# Tuning a nanobody against an ASCH domain-containing protein

The target is an ASCH domain-containing protein from Actinomycetes: MSTATTPSPVRQLTPLSELRVLSVKQPWAWQIFHDGKDIENRLLPIGNYRGPVAIFAPAHPDVAALRQLPSSIRRERRFEVGAVIGVANLVDSHDASWCGADEYGNALRMCSPWALRGQQHLVLTDPIALREPVEARGRRGLWRVGPGLLGRILEQLG

The starting nanobody, numbered sequentially along its chain: QVQLQESGGGLVQPGGSLRLSCAASGFTFSSYIMSWVRQAPGEGREWVSSISLTGAYTYYADSVKGRFTIARDNVKNTLYLLMDSLKSDDTAVYYCARSERVGPRLYVDYWGQGTQVTVSS

Predicted complex (target, then binder):
């Protein structure tokens, strides 16, 4: 059974051994895997890396966003923190106010409902939630995973 | 085949309300972000509102915030737009839209036929 590396459309395949980690506060991290969140917003450019990323939920969630959740979701969900909760592919980063189009190629105003004007839009595809969260310490930005954490993540991907 | 059928449009006075519905079939409705897009006469298409897969998050264009409410019923495969405090500027054909990400880009890949909303005194 092959270990699944989610396919990427980039010309050079980035192997899973080059996995980076991206910190995303809860509940936004949960939304990547369960609510269709395909854009992560950043104030500053994230550099040139494209390829697989682990999504790390830091210990301190976005409390305002949690309060906006429907009570049924808040009651039924435990939002893991201090842990990697899944893997996705970072396939693009841009600051265009709109990258969406209709069937004729005409720009729409938003490239995604998740996208914020005036920020960098990190485009994430092919999310795979881990069966169990992997505890870790977070760092700022887009950082390389150490071999211990990488091994624990890879064990769950197959 | 994917089908999106809007309903609920009509003629309404300024300050009035309408509820639009979009019946979806031919696909797993709960697996897609859904949107409302409108087109006024002589203008391009304008995104109005979107809703996440579970309905946990909703997004609105600045021009409609506080007046419009998007909702979805994943059991009935129906998308809604409740429009309150309608203005003449809201006059448009309103489309239910399904989006799909292909590579780095998000596309509207299916549209309904639209429902006319006319706000006139």
């Amino acid at each position: 059974m092959s270990t699944a590396t989610t396919p990427s459309p980039v010309r050079q395949l980035t192997p899973l051994s080059e996995l980076r980690v991206l910190s995303v506060k809860q509940p936004w991290a949960w939304q990547i895997f369960h609510d269709g969140k395909d854009i992560e917003n950043r104030l500053l450019p994230i550099g040139n890396y494209r390829g697989p990323v682990a999504i790390f939920a830091p210990a301190h969630p976005d409390v305002a966003a949690l309060r906006q959740l429907p009570s049924s979701i808040r009651r039924e969900r435990r939002f893991e923190v201090g842990a990697v909760i899944g893997v996705a592919n970072l396939v693009d980063s841009h600051d265009a106010s709109w990258c969406g189009a209709d069937e004729y190629g005409n720009a729409l105003r938003m490239c995604s409902p998740w996208a914020l004007r005036g920020q960098q839009h990190l485009v994430l595809t092919d999310p795979i939630a881990l069966r169990e969260p992997v505890e870790a310490r977070g760092r700022r930005g887009l950082w390389r995973v150490g071999p211990g954490l990488l091994g624990r993540i890879l064990e769950q991907l197959g | 085949q994917v089908q999106l059928q809007e309903s609920g449009g009509g003629l309404v006075q300024p300050g009035g309300s309408l509820r639009l519905s979009c019946a979806a079939s031919g696909f797993t409705f709960s697996s897609y972000i859904m949107s409302w897009v409108r087109q006024a006469p002589g203008e391009g298409r304008e995104w109005v509102s979107s809703i996440s897969l579970t309905g946990a998050y909703t997004y609105y264009a600045d021009s409609v915030k506080g007046r419009f409410t998007i909702a979805r019923d994943n059991v009935k495969n129906t998308l809604y737009l409740l429009m309150d405090s309608l203005k003449s500027d809201d006059t448009a054909v309103y489309y239910c839209a399904r989006s799909e990400r292909v590579g780095p880009r998000l596309y509207v890949d299916y549209w309904g036929q639209g429902t006319q909303v006319t706000v006139s005194s």

Nothing here is measured in a lab: the structures and outcomes are all computed predictions.

## Trial 1: G55H/Y57L/Y107A

With G55H/Y57L/Y107A on the binder, predicted affinity falls far below that of the starting design, which remains the baseline. Binder Y57, in CDR2, normally rests against target W28, Q31, L69 and W114 and hydrogen-bonds to the backbone of target A65. Its neighbor G55 only grazes target D35 and P70, while binder Y107, in CDR3, has no consistent contact.

The variant cannot be placed reliably on the target. Leucine lacks both the ring and the hydroxyl of tyrosine, making Y57L a natural suspect, but the three substitutions are not tested separately.

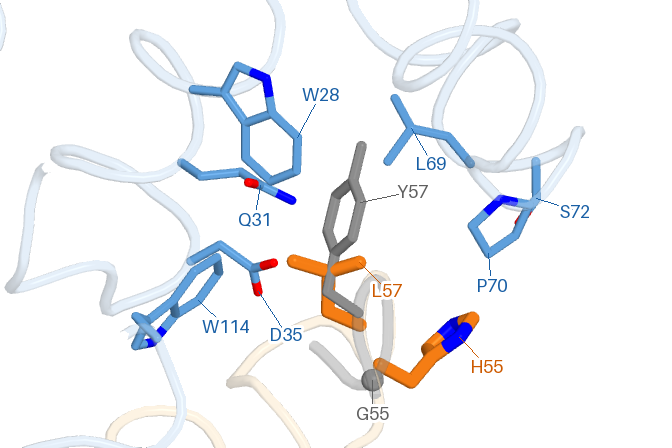
Y57L and G55H near target W28, D35, P70 and W114, with old side chains in gray, new ones in orange and target residues in blue. In every panel, a dashed line is a polar contact in that particular model; only those that persist from model to model count as bonds in the text.

## Trial 2: I33V/T54D/P104G

Were the binder to take on I33V/T54D/P104G, the expected result would be a large loss of binding. In the baseline, I33 in CDR1 leans on target P113, T54 in CDR2 hydrogen-bonds to target D35, and P104 in CDR3 meets target D92.

No dependable complex emerges, and the baseline stays. An aspartate at binder position 54 could repel target D35, though the shorter valine or the more flexible glycine could also contribute.

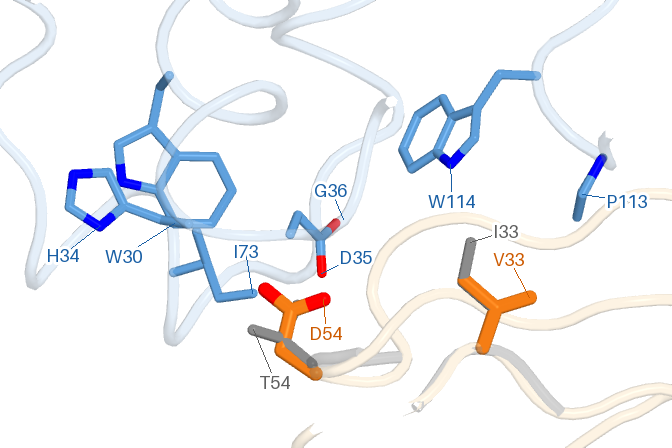
T54D and I33V, laid onto the earlier design's pose, near target D35, P113 and W114.

## Trial 3: L106G

Per the model, binding after L106G moves sharply downward from the baseline. This CDR3 leucine sits against C111 in a target loop, and glycine removes its side chain altogether.

The variant has no convincing placement and is set aside. In this sequence, the leucine may help position CDR3, either through its contact or by restricting the backbone more than glycine does.

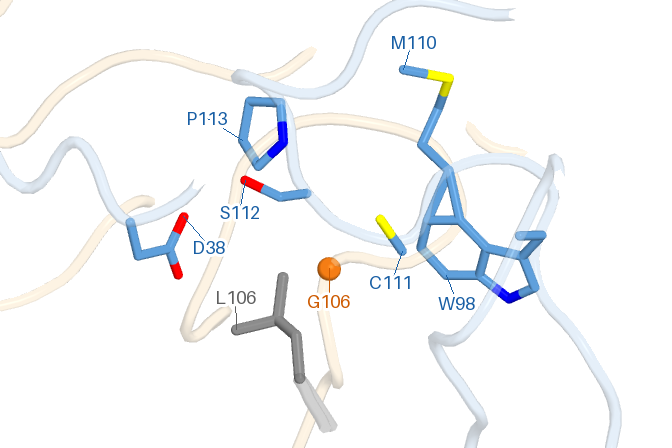
L106G, laid onto the earlier design's pose, beside target M110, C111 and S112.

## Trial 4: R101F

The bottom line on R101F is much poorer predicted binding. Binder R101 reaches from CDR3 to form a salt bridge with target D38 and also lies against target V123.

Phenylalanine could suit the nonpolar valine, but it offers the aspartate neither a positive charge nor a hydrogen bond. That may be why the variant finds no reliable orientation. Arginine stays.

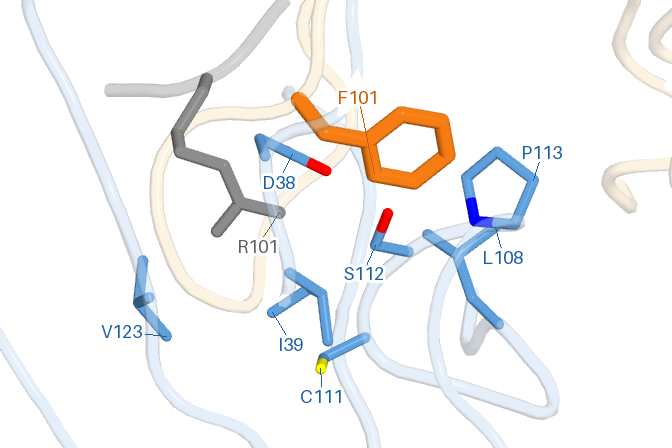
R101F with target D38, C111 and V123.

## Trial 5: R101K

Relative to the baseline, R101K seems to strongly disfavor the predicted complex. Lysine keeps the charge that binder R101 presents to target D38, yet the model again cannot place the binder with confidence, so the baseline holds.

Charge alone is apparently insufficient. Arginine reaches farther and ends in a flat group that can donate hydrogen bonds in several directions, and this site may need that geometry.

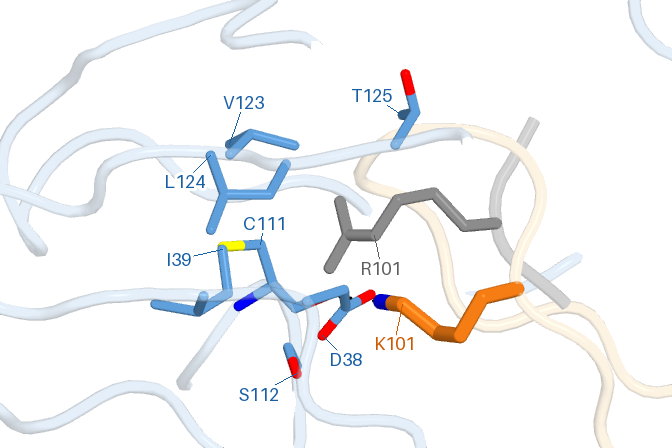
R101K with target D38, I39 and V123.

## Trial 6: Y59F

Next to the baseline, the Y59F variant is predicted to bind far better. The substitution removes only a hydroxyl from this CDR2 residue, whose ring lies against target P113 and W114 both before and after.

The unchanged contacts do not explain the gain. One possibility is that the proline and tryptophan form a nonpolar surface where a hydroxyl loses contact with water and gets little in return. Y59F joins the baseline.

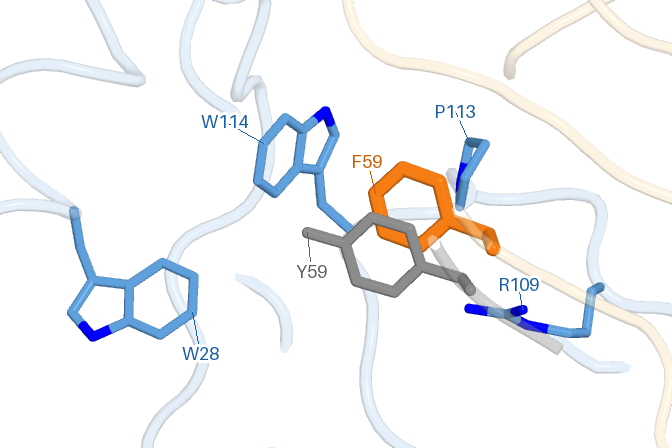
Y59F beside target P113 and W114.

## Trial 7: P104T

With P104T on the binder, computed affinity roughly matches the baseline. Threonine meets D92, on a target strand, just as the CDR3 proline does. Nearby, binder L106 gains a backbone-to-backbone hydrogen bond with target C111 and a contact with target S112.

These additions bring no clear benefit, so P104 stays, although its rigid ring appears dispensable here.

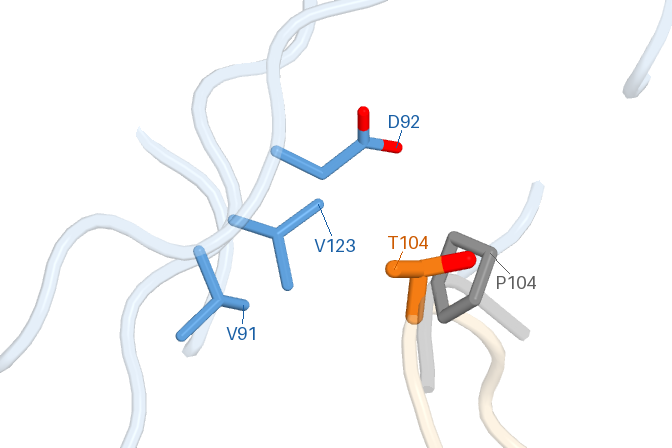
P104T near target V91, D92 and V123.

## Trial 8: T54I/A56L/G103L

Were the binder to adopt T54I/A56L/G103L, the predicted result would be a loss of binding. In CDR2, I54 keeps the backbone hydrogen bond to target D35 and reaches target W30, but loses threonine's side-chain hydrogen bond to D35. Binder L56 adds target W30 and D35 to alanine's contact with P70. In CDR3, L103 meets target V91, where glycine only brushed V123.

Binder I33 and R105 also gain contacts, with target P113 and W98 respectively. Plausibly, all this packing cannot pay for crowding a charged aspartate with nonpolar groups while removing its hydroxyl partner. No single substitution can be blamed, and none is kept.

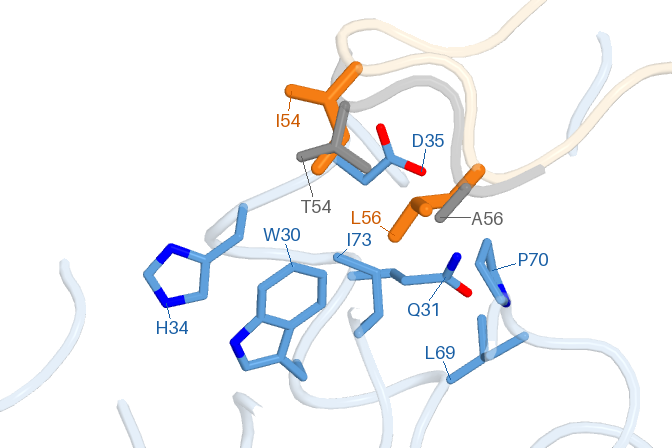
A56L and T54I near target W30, D35 and P70.

## Trial 9: L53R

Per the model, L53R moves binding downward from the baseline. Either residue at this CDR2 position lies against target D35 and G36 and hydrogen-bonds to D35 through its backbone. Elsewhere, binder L106 picks up a contact with target L108.

The contacts offer no explanation for the decline. Arginine forms no salt bridge despite the adjacent aspartate, so its charge may go unrewarded. The baseline is unchanged.

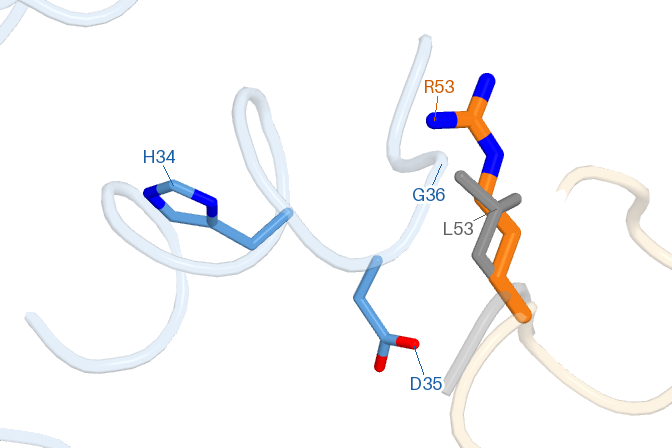
L53R beside target H34, D35 and G36.

## Trial 10: G55W

The bottom line on G55W is poorer modelled binding. The CDR2 glycine only skims target D35 and P70. Tryptophan settles against P70, but binder A56 loses its own contact with that proline.

The large ring may simply displace its neighbor, or the loop may need glycine's backbone freedom. G55 is retained.

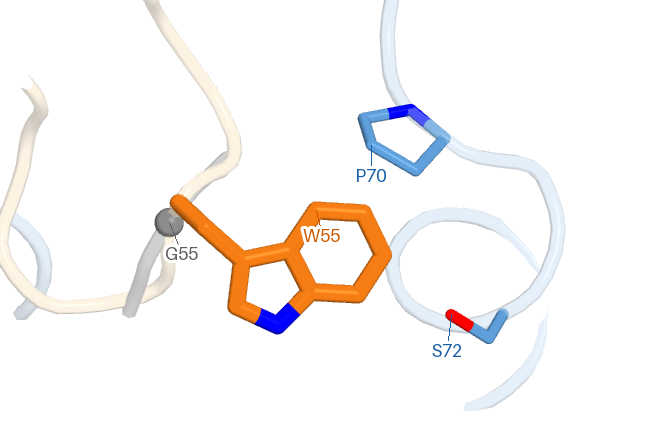
G55W near target P70 and S72.

## Trial 11: Y57W

Relative to the baseline, Y57W is predicted to favor complex formation. In the current baseline, this CDR2 tyrosine contacts target W28 and W114. Tryptophan keeps those partners and extends to target A65 and Q68, in a helix, and the adjoining L69.

The broader ring seems to cover this largely nonpolar patch more fully, which also fits the poor showing of the variant containing Y57L. The baseline now carries Y57W/Y59F.

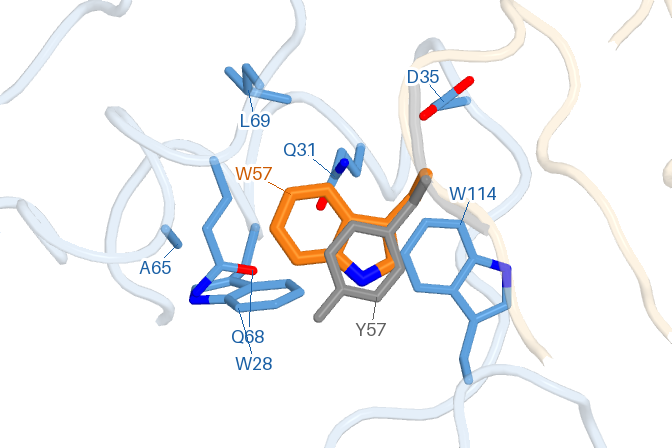
Y57W among target W28, A65, Q68, L69 and W114.

## Trial 12: R101L/R105L/L106I

Next to the baseline, the R101L/R105L/L106I variant is expected to bind far worse. Binder R101 has been supplying a salt bridge to target D38, a hydrogen bond to the backbone of target C111 and a contact with target V123. Leucine there merely grazes D38 and C111.

Further along CDR3, position 105 loses its faint touch on target A101, and position 106 loses target S112. The earlier single substitutions make the loss of R101 a likely cause, though the others may add to it. All three are discarded.

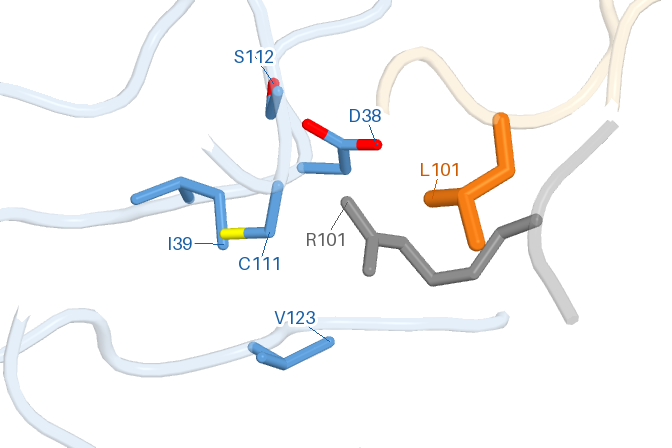
R101L with target D38, C111 and V123.

## Trial 13: L53R

With L53R on the binder, this time alongside W57, predicted affinity decreases relative to the baseline. The backbone hydrogen bonds to target D35 persist, as do the contacts with D35 and G36, and binder I33 now also touches target G36.

Again the contacts leave the drop unexplained. Seeing it in two backgrounds suggests that arginine itself suits the position poorly, and it is not kept.

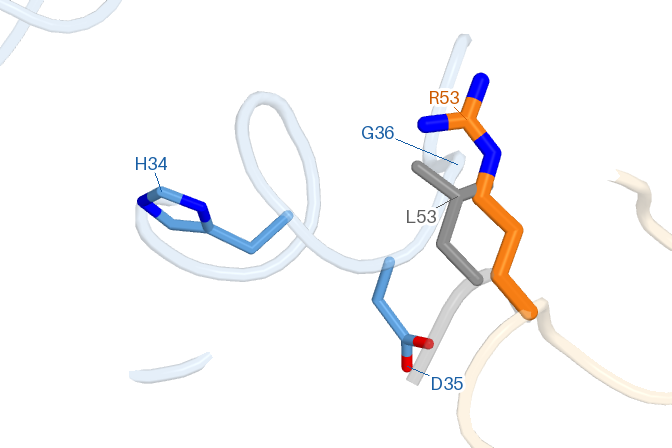
L53R with target H34, D35 and G36.

## Trial 14: Y107F

Were the binder to take on Y107F, the expected result would be essentially no change in binding. This CDR3 tyrosine has no lasting contact, and phenylalanine only just reaches target D102.

The same hydroxyl removal matters greatly at binder position 59, probably because that ring sits within the interface while this one is peripheral. Y107 stays.

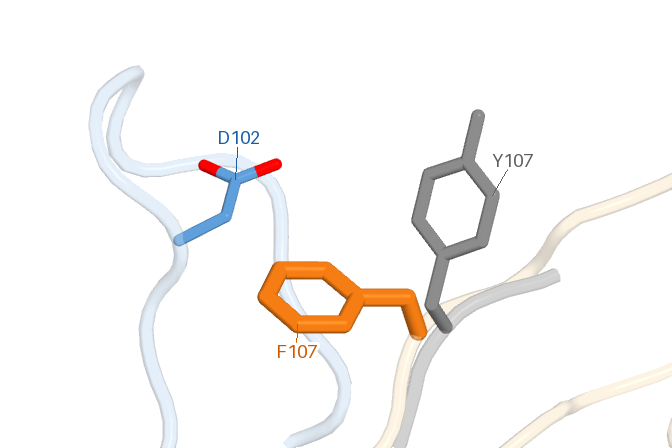
Y107F near target D102.

## Trial 15: L53W/S99P/L106G

Per the model, binding after L53W/S99P/L106G moves upward from the baseline. In CDR2, W53 preserves leucine's backbone hydrogen bonds to target D35 and its contacts with D35 and G36, while adding target H34. In CDR3, P99 lightly touches target R109, where serine had no steady partner, and G106 gives up the contact with target S112. Meanwhile, binder R105 gains a salt bridge with target D92 and rests against target H94.

L106G alone causes a large predicted loss in trial 3, so its effect appears to depend on the surrounding sequence. Proline and glycine may reshape CDR3 to bring R105 into play, or tryptophan may offset a cost. The credit cannot be divided, and all three enter the baseline.

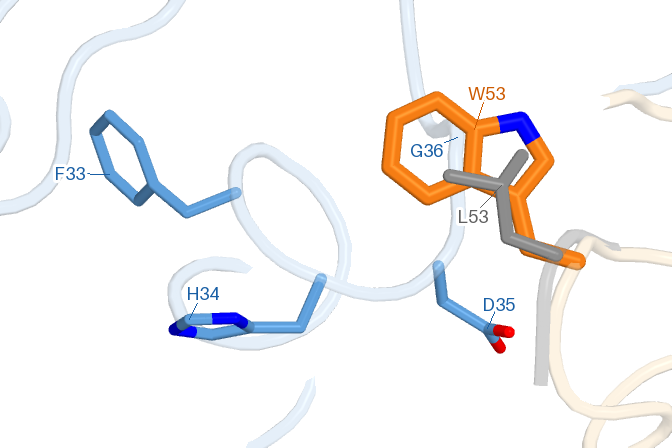
L53W beside target F33, H34, D35 and G36.

## Trial 16: S50F/T54N/Y107H

The bottom line on S50F/T54N/Y107H is much poorer predicted binding. In the baseline's CDR2, the small S50 sits against target P113 and T54 hydrogen-bonds to target D35. In CDR3, Y107 now brushes target R109, M110 and C111.

The variant has no trustworthy placement, so the cause is uncertain. Phenylalanine may crowd P113, asparagine may miss threonine's hydrogen-bond geometry, and an effect of histidine cannot be excluded. The baseline stands.

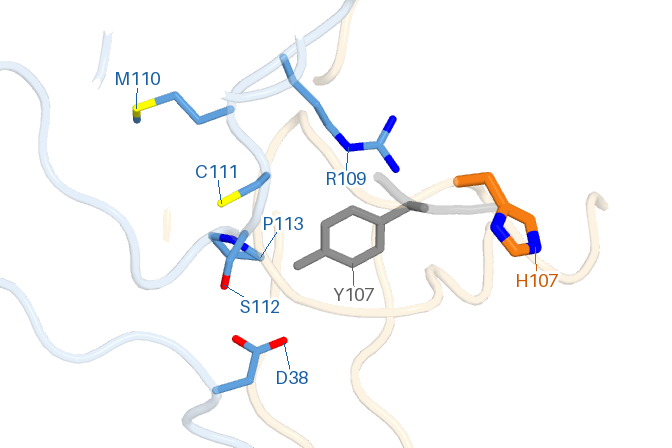
Y107H, laid onto the earlier design's pose, near target R109, M110 and C111.

## What this target wants from a binder

The best design comes from trial 15 and carries L53W/Y57W/Y59F/S99P/L106G. Its interface is modelled with confidence, and it is predicted to bind far better than the starting design.

Its sequence is: QVQLQESGGGLVQPGGSLRLSCAASGFTFSSYIMSWVRQAPGEGREWVSSISWTGAWTFYADSVKGRFTIARDNVKNTLYLLMDSLKSDDTAVYYCARPERVGPRGYVDYWGQGTQVTVSS

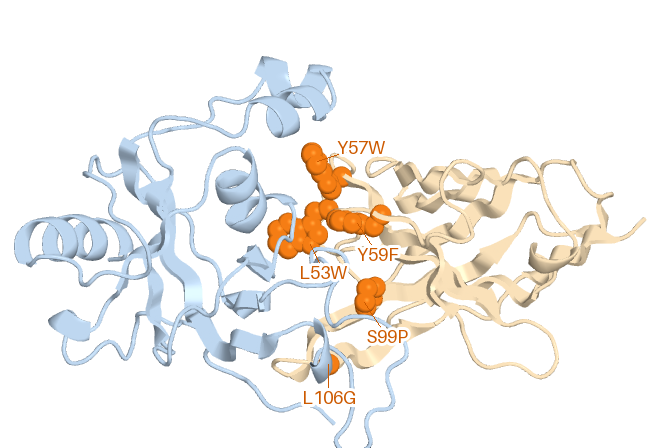
The whole final complex, with the target in pale blue, the binder in pale orange and the side chains that differ from the start as orange spheres.

The predictions favor an aromatic CDR2. The clearest evidence, from single substitutions, supports phenylalanine at binder position 59 against target P113 and W114, and tryptophan at 57 across target W28, A65, Q68, L69 and W114. Binder I33 and S50 add to the packing around target P113. Tryptophan at binder position 53 also fits, though it is tested only in combination.

The target's aspartates call for well-placed polar partners. Target D35 takes hydrogen bonds from binder S52, T54 and the backbone of W53. Target D38 pairs with binder R101, for which even lysine is a poor replacement. The final design also has salt bridges from binder R105 to target D92 and from binder D109 to target R109.

The predictions argue against replacing binder R101, putting arginine at 53 or putting tryptophan at 55. Every variant that replaces binder T54 also fares worse, though always with other substitutions present. There is more latitude at binder positions 104 and 107, where threonine and phenylalanine respectively are neutral, while glycine at 106 is best judged together with the sequence around it.